# Side-chain substitutions in a nanobody against a lactoylglutathione lyase family protein

The target was a lactoylglutathione lyase family protein from Pseudonocardiaceae, possibly a single domain of it: MSETLNSSGFFELGSDDPQRTEEFYGSLFGWNFGPGHGRPYTFITLPNGRMLGALWDTTEEPGTGLPPNYIVNVIEVADVEDTVRRATEAGGTVVISPTRVEQGTHFAYLRDPAGLLFAVATPVAEQQG

The starting binder was a 124-residue nanobody: QVKLEESGGGSVQTGGSLRLTCAASGRTDSIVAMGWFRQAPGKEREFVSGIFSGGNIIGYADSVKGRFTISRDNAKNTVDLQMNSLKPEDTAIYYCAAIVNYPPRGYRPDWAYWGQGTQVTVSS

Predicted structure:
Amino acid sequence: MSETLNSSGFFELGSDDPQRTEEFYGSLFGWNFGPGHGRPYTFITLPNGRMLGALWDTTEEPGTGLPPNYIVNVIEVADVEDTVRRATEAGGTVVISPTRVEQGTHFAYLRDPAGLLFAVATPVAEQQG
Amino acid sequence: QVKLEESGGGSVQTGGSLRLTCAASGRTDSIVAMGWFRQAPGKEREFVSGIFSGGNIIGYADSVKGRFTISRDNAKNTVDLQMNSLKPEDTAIYYCAAIVNYPPRGYRPDWAYWGQGTQVTVSS
């Protein structure tokens, strides 16, 4: 089920050793990761089909300013650039500037005034055939 | 642009078996996971089972463990649900669902594509 805008979204783990991270959480909590195939961004699920979040391989983009290992809440917003502007005016800082990827997807990573890392993204619109 | 079409539904007696198939077409290279949900009259839709395109099984609902088996055939872009030892409580519309596209970094994974459903009826 999709989340509403400006609410708690989903979490993202960043890891510089994703295989080790998967083994740890898998053995401890029964989390499943996929799709596999050496992809740097994987989904985290429970055995009951509930989607928990994602795991990012931080070695894929060195030098971005993100720590090599982290957890963030990804908050869905209507307008990433406007959110970044307002966050900066309120004392936040930008870690990864607004970035657009294929299909109009848009995201950014920020720190609040206390330095707490978080992310914002637009929801993915379903494609029509 | 993913379409999902279920088949294999029908009526069986308690203790019988059915095999459901979900066939995916369109942009199937973007499929990350496929799975089955079901909805009985007056109840909320519930997860039955799912499988990642890489082959790892996501899981099974507790109520079907040991009786249902999910499998996939990447060459045919199909996912099957073998349902054994069926009970009247398994009566429901069964829906195929898919998660498509690797989300760009920072995107919620979600079951966003759905088939139209196939009826399974298990009689006493």

Residues are numbered sequentially along each chain, not by an antibody scheme, and belong to the binder unless assigned to the target. Every structure and outcome here was predicted by a model, and none was checked by experiment.

The site spanned target strands bearing Phe10, Tyr41, Phe43, Trp56 and Tyr109, together with nearby loops. The binder's CDR3 loop lay against these aromatic residues, CDR2 met the target loop from Asn32 to Pro35, and framework Phe47 rested on target Asn48 and Gly49.

## Step 1: Serine in place of Gly54

Gly54, in CDR2, grazed target Pro35 and His37. Given serine here, the model expected essentially unaltered binding, and the starting design was retained. Ser54 packed against target His37, and Pro103 gained contact with target Thr105. There appeared to be room for a small side chain, but little reward.

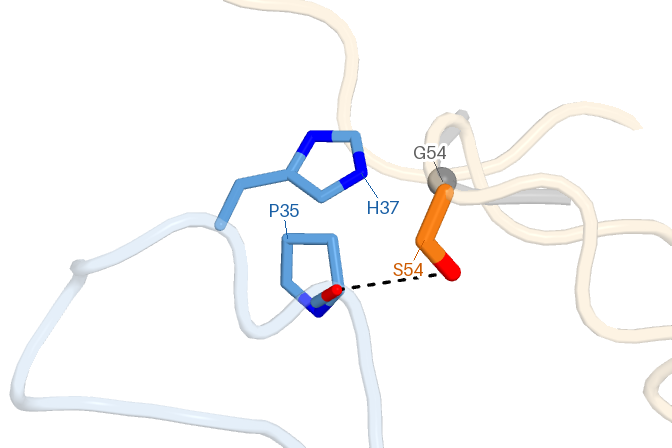
Serine in place of Gly54 beside target Pro35 and His37, with the old side chain gray, the new one orange and target residues blue. The close-ups each come from a single predicted structure, whose polar contacts are dashed; only those that persist from model to model count as bonds in the text.

## Step 2: Arginine in place of Phe52, glutamate in place of Gly106

Phe52, in CDR2, packed against target Phe33, Gly34 and Pro35, while the backbone of Gly106, in CDR3, hydrogen-bonded to target Tyr41. In short, the prediction was much worse, and the pair was discarded. No reliable binding arrangement emerged. Either new charge might have suited its largely nonpolar surroundings poorly.

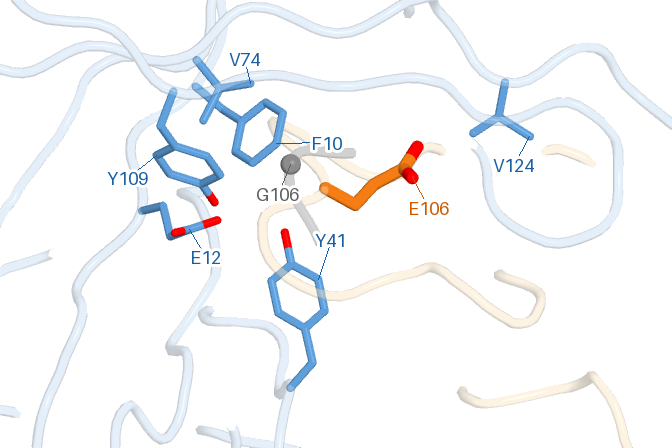
Glutamate in place of Gly106, laid onto the earlier design's pose near target Glu12, Tyr41 and Tyr109.

## Step 3: Leucine in place of Phe52, phenylalanine in place of Tyr102

Phe52 lay along target Phe33 to Pro35, whereas Tyr102, in CDR3, had no steady partner. This variant was predicted to underperform the best design so far and was dropped. Phe102 reached target Arg39 and Ser53 hydrogen-bonded to target His37, but Leu52 kept only target Pro35. Losing the broad aromatic face may have outweighed those gains.

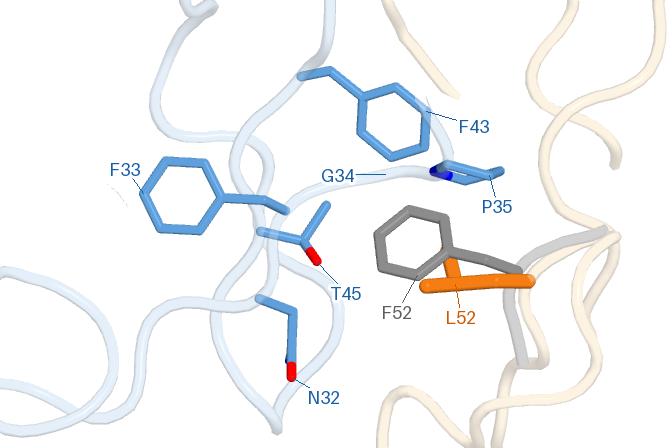
Leucine in place of Phe52 near target Phe33, Gly34 and Pro35.

## Step 4: Leucine in place of Pro109

Pro109, in CDR3, nestled against target Phe10, Phe43, Met51 and Gly53. With leucine, expected binding was greatly diminished, so proline stayed. The model could not place the variant with confidence. Proline's compact ring probably both fitted this hydrophobic patch and restrained the loop's backbone.

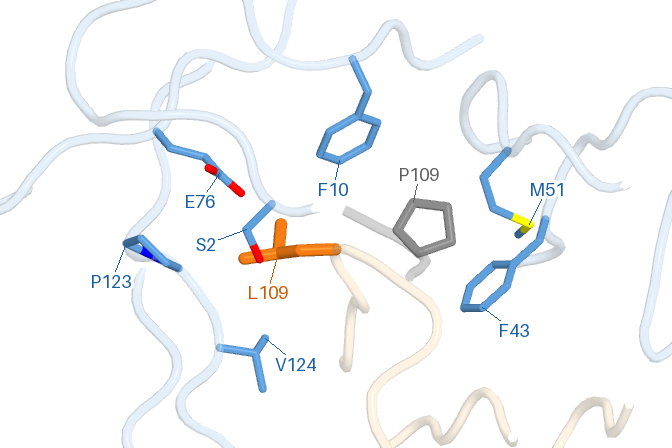
Leucine in place of Pro109, laid onto the earlier design's pose near target Phe10, Phe43 and Met51.

## Step 5: Aspartate in place of Gly59

Gly59, in CDR2, only brushed target Pro47. The computed verdict on aspartate was far worse, and it was rejected. No dependable pose was found. So faint a contact hardly explains the loss, although glycine may have permitted a close approach or backbone shape that aspartate could not.

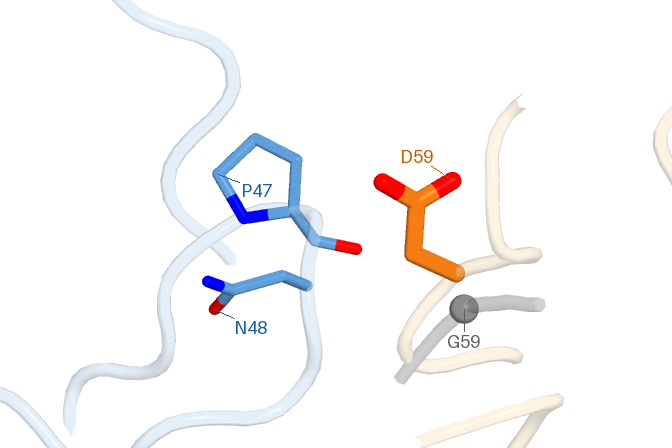
Aspartate in place of Gly59 near target Pro47 and Asn48.

## Step 6: Lysine in place of Asn56, leucine in place of Pro103

Asn56, in CDR2, hydrogen-bonded to the backbone of target Phe33, and Pro103, in CDR3, made no lasting contact. The binder carrying both substitutions was predicted to outperform the starting design and became the best design so far. Lys56 packed against target Asn32 and hydrogen-bonded to it, while Leu103 rested on target Val101 and Thr105. The longer side chains plausibly reached underused surface, though neither can be credited alone.

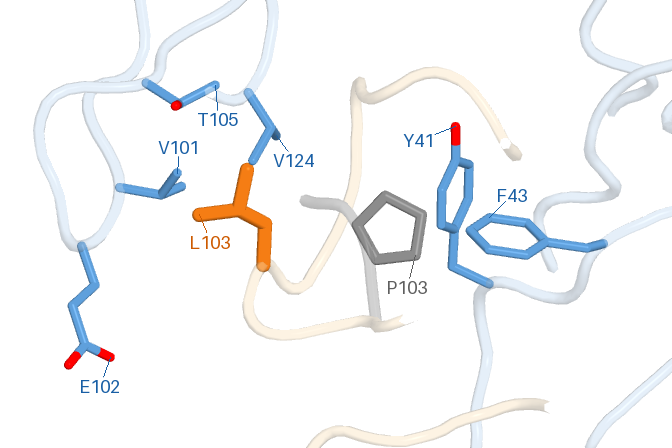
Leucine in place of Pro103 beside target Val101 and Thr105.

## Step 7: Valine in place of Phe52, leucine in place of Arg108

Phe52 now touched target Asn32, Phe33, Gly34 and Thr45. Arg108, in CDR3, lay on target Phe10 and formed a salt bridge with target Glu76. Given this pair, the model expected much weaker binding, and it was set aside. Val52 reached only target Pro35, and Leu108 touched target Phe10 and Gly53 but could form no salt bridge. Despite new backbone hydrogen bonds elsewhere, Lys56, Leu103 and Tyr107 also lost packing. Either substitution could have been responsible.

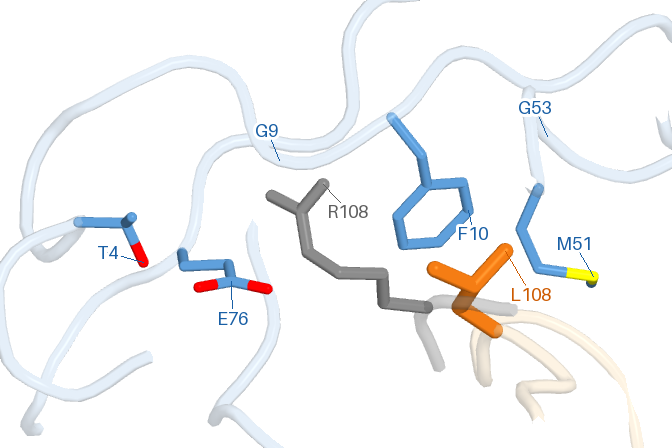
Leucine in place of Arg108 near target Phe10, Gly53 and Glu76.

## Step 8: Tryptophan in place of Phe52

Phe52 again began against target Asn32 to Gly34 and Thr45. In a word, the prediction for tryptophan was neutral, so phenylalanine remained. Trp52 extended the packing to target Pro35 and Phe43 and hydrogen-bonded to target Asn32, as did the Ile57 backbone. Lys56, however, lost its packing on that asparagine, perhaps offsetting the gains.

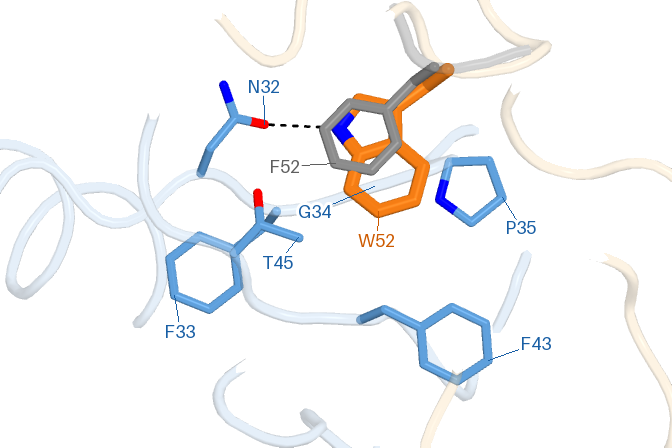
Tryptophan in place of Phe52 among target Asn32, Phe33, Pro35 and Phe43.

## Step 9: Glutamate in place of Gly59, phenylalanine in place of Tyr113

Gly59 skimmed target Pro47, and Tyr113, in CDR3, packed against target Gln127. The variant was predicted to fall far short of the best design so far and was not kept. Its placement was uncertain. The result echoed aspartate at position 59, but loss of the tyrosine hydroxyl may also have mattered.

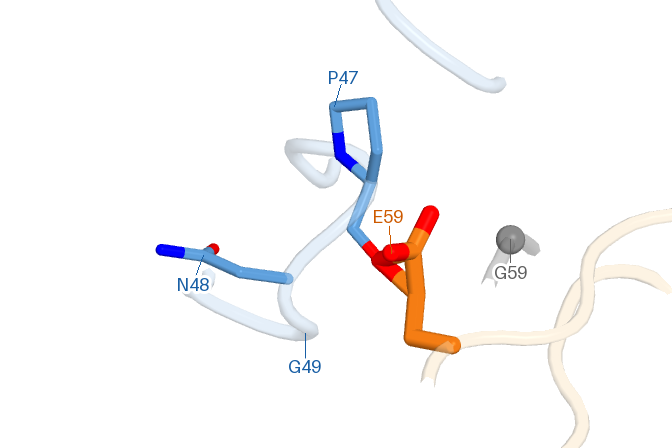
Glutamate in place of Gly59 near target Pro47, Asn48 and Gly49.

## Step 10: Valine in place of Ile99

Ile99, in CDR3, packed against target Phe43 and Met51. With valine, expected binding improved, and this variant became the best design so far. Val99 kept the same partners, so the contacts did not explain the gain. One carbon fewer may have allowed a more comfortable hydrophobic fit.

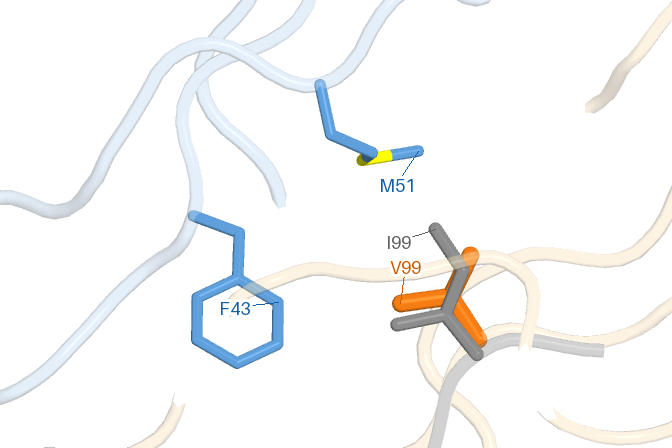
Valine in place of Ile99 against target Phe43 and Met51.

## Step 11: Threonine in place of Ile58, leucine in place of Tyr113

Ile58, in CDR2, packed against target Pro47 and made a backbone hydrogen bond to target Asn32, while Tyr113 rested on target Gln127. The predicted outcome was far worse, and both original residues stayed. No convincing complex formed in the model. Reduced nonpolar surface at position 58 or loss of the ring at 113 could account for this.

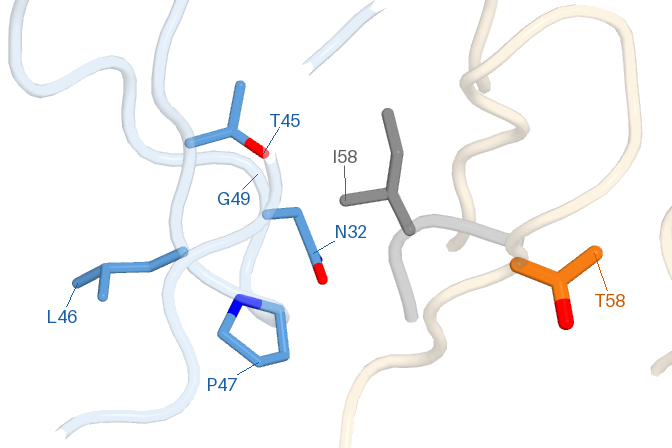
Threonine in place of Ile58, laid onto the earlier design's pose near target Asn32, Thr45 and Pro47.

## Step 12: Phenylalanine in place of Arg105, valine in place of Pro109

Arg105, in CDR3, formed salt bridges with target Glu12 and Glu61, hydrogen-bonded to target Tyr70 and Tyr109, and packed among target Tyr41, Trp56, Phe107 and Tyr109. Pro109 occupied the patch around target Phe10 and Phe43. The variant was predicted to underperform the best design so far severely and was discarded. No pose was trustworthy. Phenylalanine could not pair with the glutamates, and valine lacked proline's backbone constraint; either loss might have sufficed.

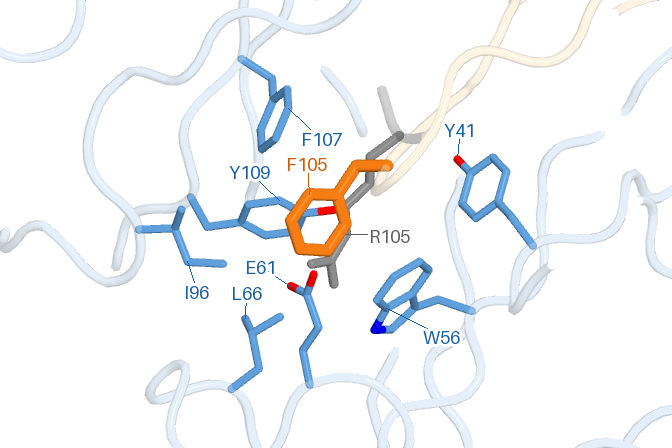
Phenylalanine in place of Arg105 near target Tyr41, Trp56, Glu61 and Tyr109.

## Step 13: Asparagine in place of Arg105

Arg105, in its acidic, aromatic pocket, was next replaced alone. Given asparagine, the model expected greatly diminished binding, so arginine stayed. Asn105 merely grazed target Thr105, Val124 and Ala125, while Pro104 lost target Val101 and Tyr107 lost its hold on target Tyr41 and Phe43. Arginine's reach and charge apparently anchored this whole stretch of CDR3.

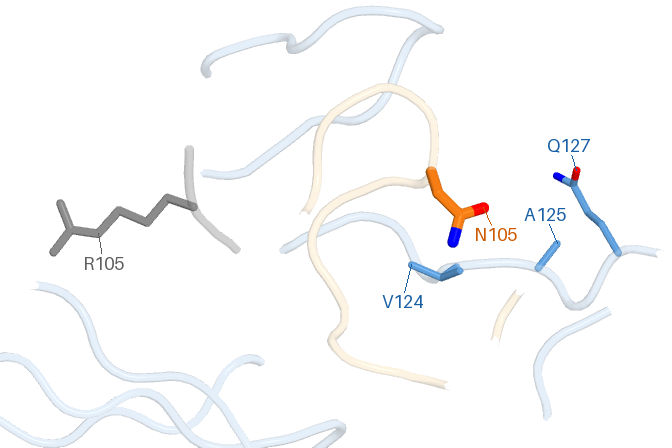
Asparagine in place of Arg105, with the old binder laid onto the new pose near target Val124, Ala125 and Gln127.

## Step 14: Serine in place of Gly59, phenylalanine in place of Tyr113

Gly59 sat lightly against target Pro47, and Tyr113 against target Gln127. The computed verdict was much worse, and the pair was dropped. The model settled on no reliable arrangement. Serine is small and uncharged, hinting that any side chain at position 59 was unwelcome, although the change at 113 left this unproven.

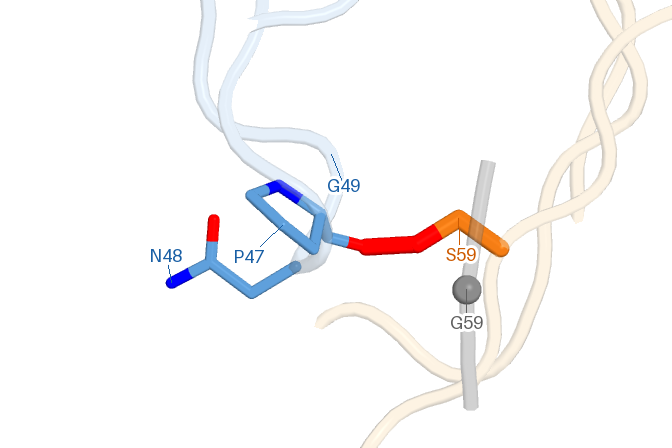
Serine in place of Gly59 near target Pro47, Asn48 and Gly49.

## Step 15: Arginine in place of Gly106

Gly106 contributed a backbone hydrogen bond to target Tyr41. The binder carrying arginine was predicted to trail the best design so far by a wide margin and was rejected. Yet Arg106 kept that bond, formed a salt bridge with target Glu12, packed against target Phe107 and hydrogen-bonded to target Tyr109. These contacts alone did not explain the loss. Because glutamate here had also appeared in a poor variant, the loop may have needed glycine's small size or flexibility beside Arg105.

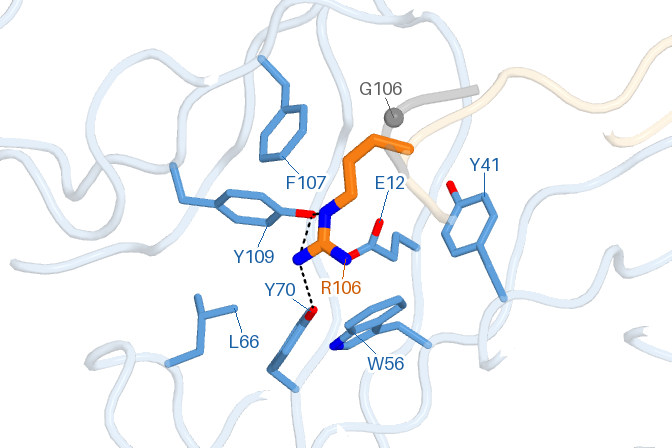
Arginine in place of Gly106 near target Glu12, Tyr41, Phe107 and Tyr109.

## Step 16: Tryptophan in place of Phe52

With Val99 now present, Phe52 packed against target Asn32 to Pro35 and Thr45. Given tryptophan, the model expected improved binding, and this variant became the best design so far. Trp52 again reached target Phe43 and, along with the Ile57 backbone, hydrogen-bonded to target Asn32. This time Lys56 gained a hydrogen bond to the backbone of target Phe33, and Ile58 packed against target Thr45. The design differed from that of step 8 only at position 99, which also touched target Phe43, so valine may have made room for the larger ring.

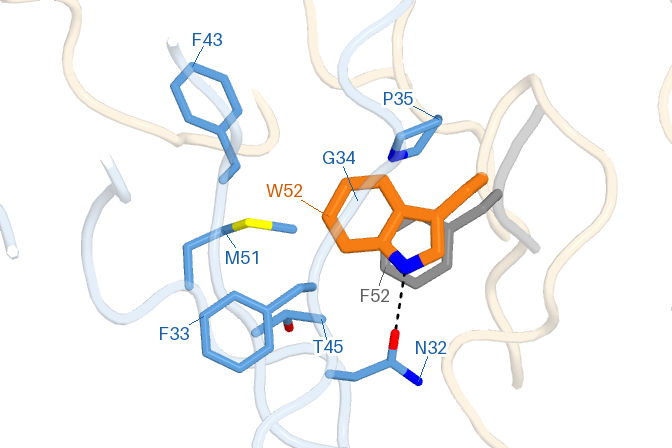
Tryptophan in place of Phe52 among target Asn32, Phe33, Phe43 and Thr45.

## Step 17: Tyrosine in place of Arg108

Arg108 packed against target Thr4 and Phe10 and formed a salt bridge with target Glu76. In short, the prediction for tyrosine was far worse, and arginine was retained. Tyr108 touched target Phe10 and Val124 but offered target Glu76 only a hydrogen bond. Although Lys56 gained a bond to target Asn32, Gly106 and Tyr107 lost their backbone bonds to target Tyr41, and Leu103 left target Val124. The charge pair probably helped hold CDR3 in position.

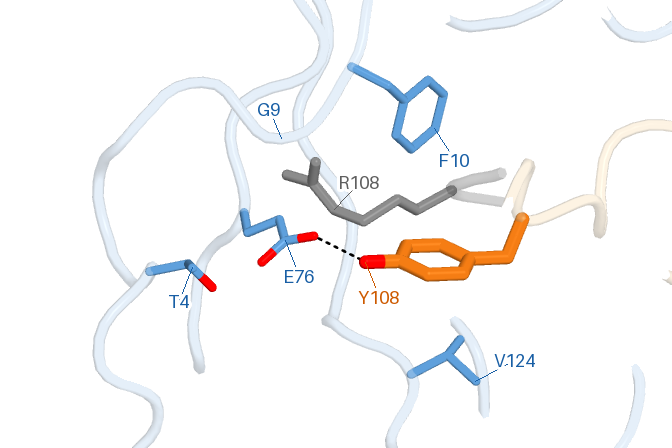
Tyrosine in place of Arg108 near target Phe10, Glu76 and Val124.

## The final design

The best design overall came from step 16 and carried Trp52, Lys56, Val99 and Leu103. It was predicted to bind far better than the starting nanobody, with a confidently modelled interface.

Its sequence was: QVKLEESGGGSVQTGGSLRLTCAASGRTDSIVAMGWFRQAPGKEREFVSGIWSGGKIIGYADSVKGRFTISRDNAKNTVDLQMNSLKPEDTAIYYCAAVVNYLPRGYRPDWAYWGQGTQVTVSS

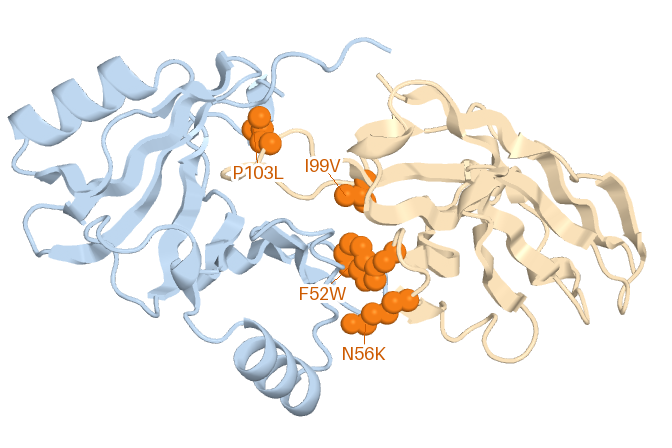
The final complex, with the target pale blue, the binder pale orange and side chains that differ from the start as orange spheres.

## What this target wants from a binder

The predictions favored an interface anchored by CDR3, with Arg105 in the aromatic pocket beside target Glu12 and Glu61, and Arg108 paired with target Glu76. Between them, Gly106 and Tyr107 made backbone hydrogen bonds to target Tyr41. The hydrophobic patch around target Phe43 and Met51 suited compact side chains, namely Pro109 and Val99.

In CDR2, the model preferred a large aromatic residue at position 52 against target Asn32 to Pro35, with tryptophan pulling ahead once Val99 was present. Lys56 and Leu103 were favored as a pair.

The predictions argued against neutral replacements for either arginine, against replacing Pro109, and against side chains at Gly59 or Gly106, even one that added attractive contacts. Aliphatic or charged residues at position 52 and changes to Ile58 or Tyr113 also accompanied predicted losses, but were never tested alone.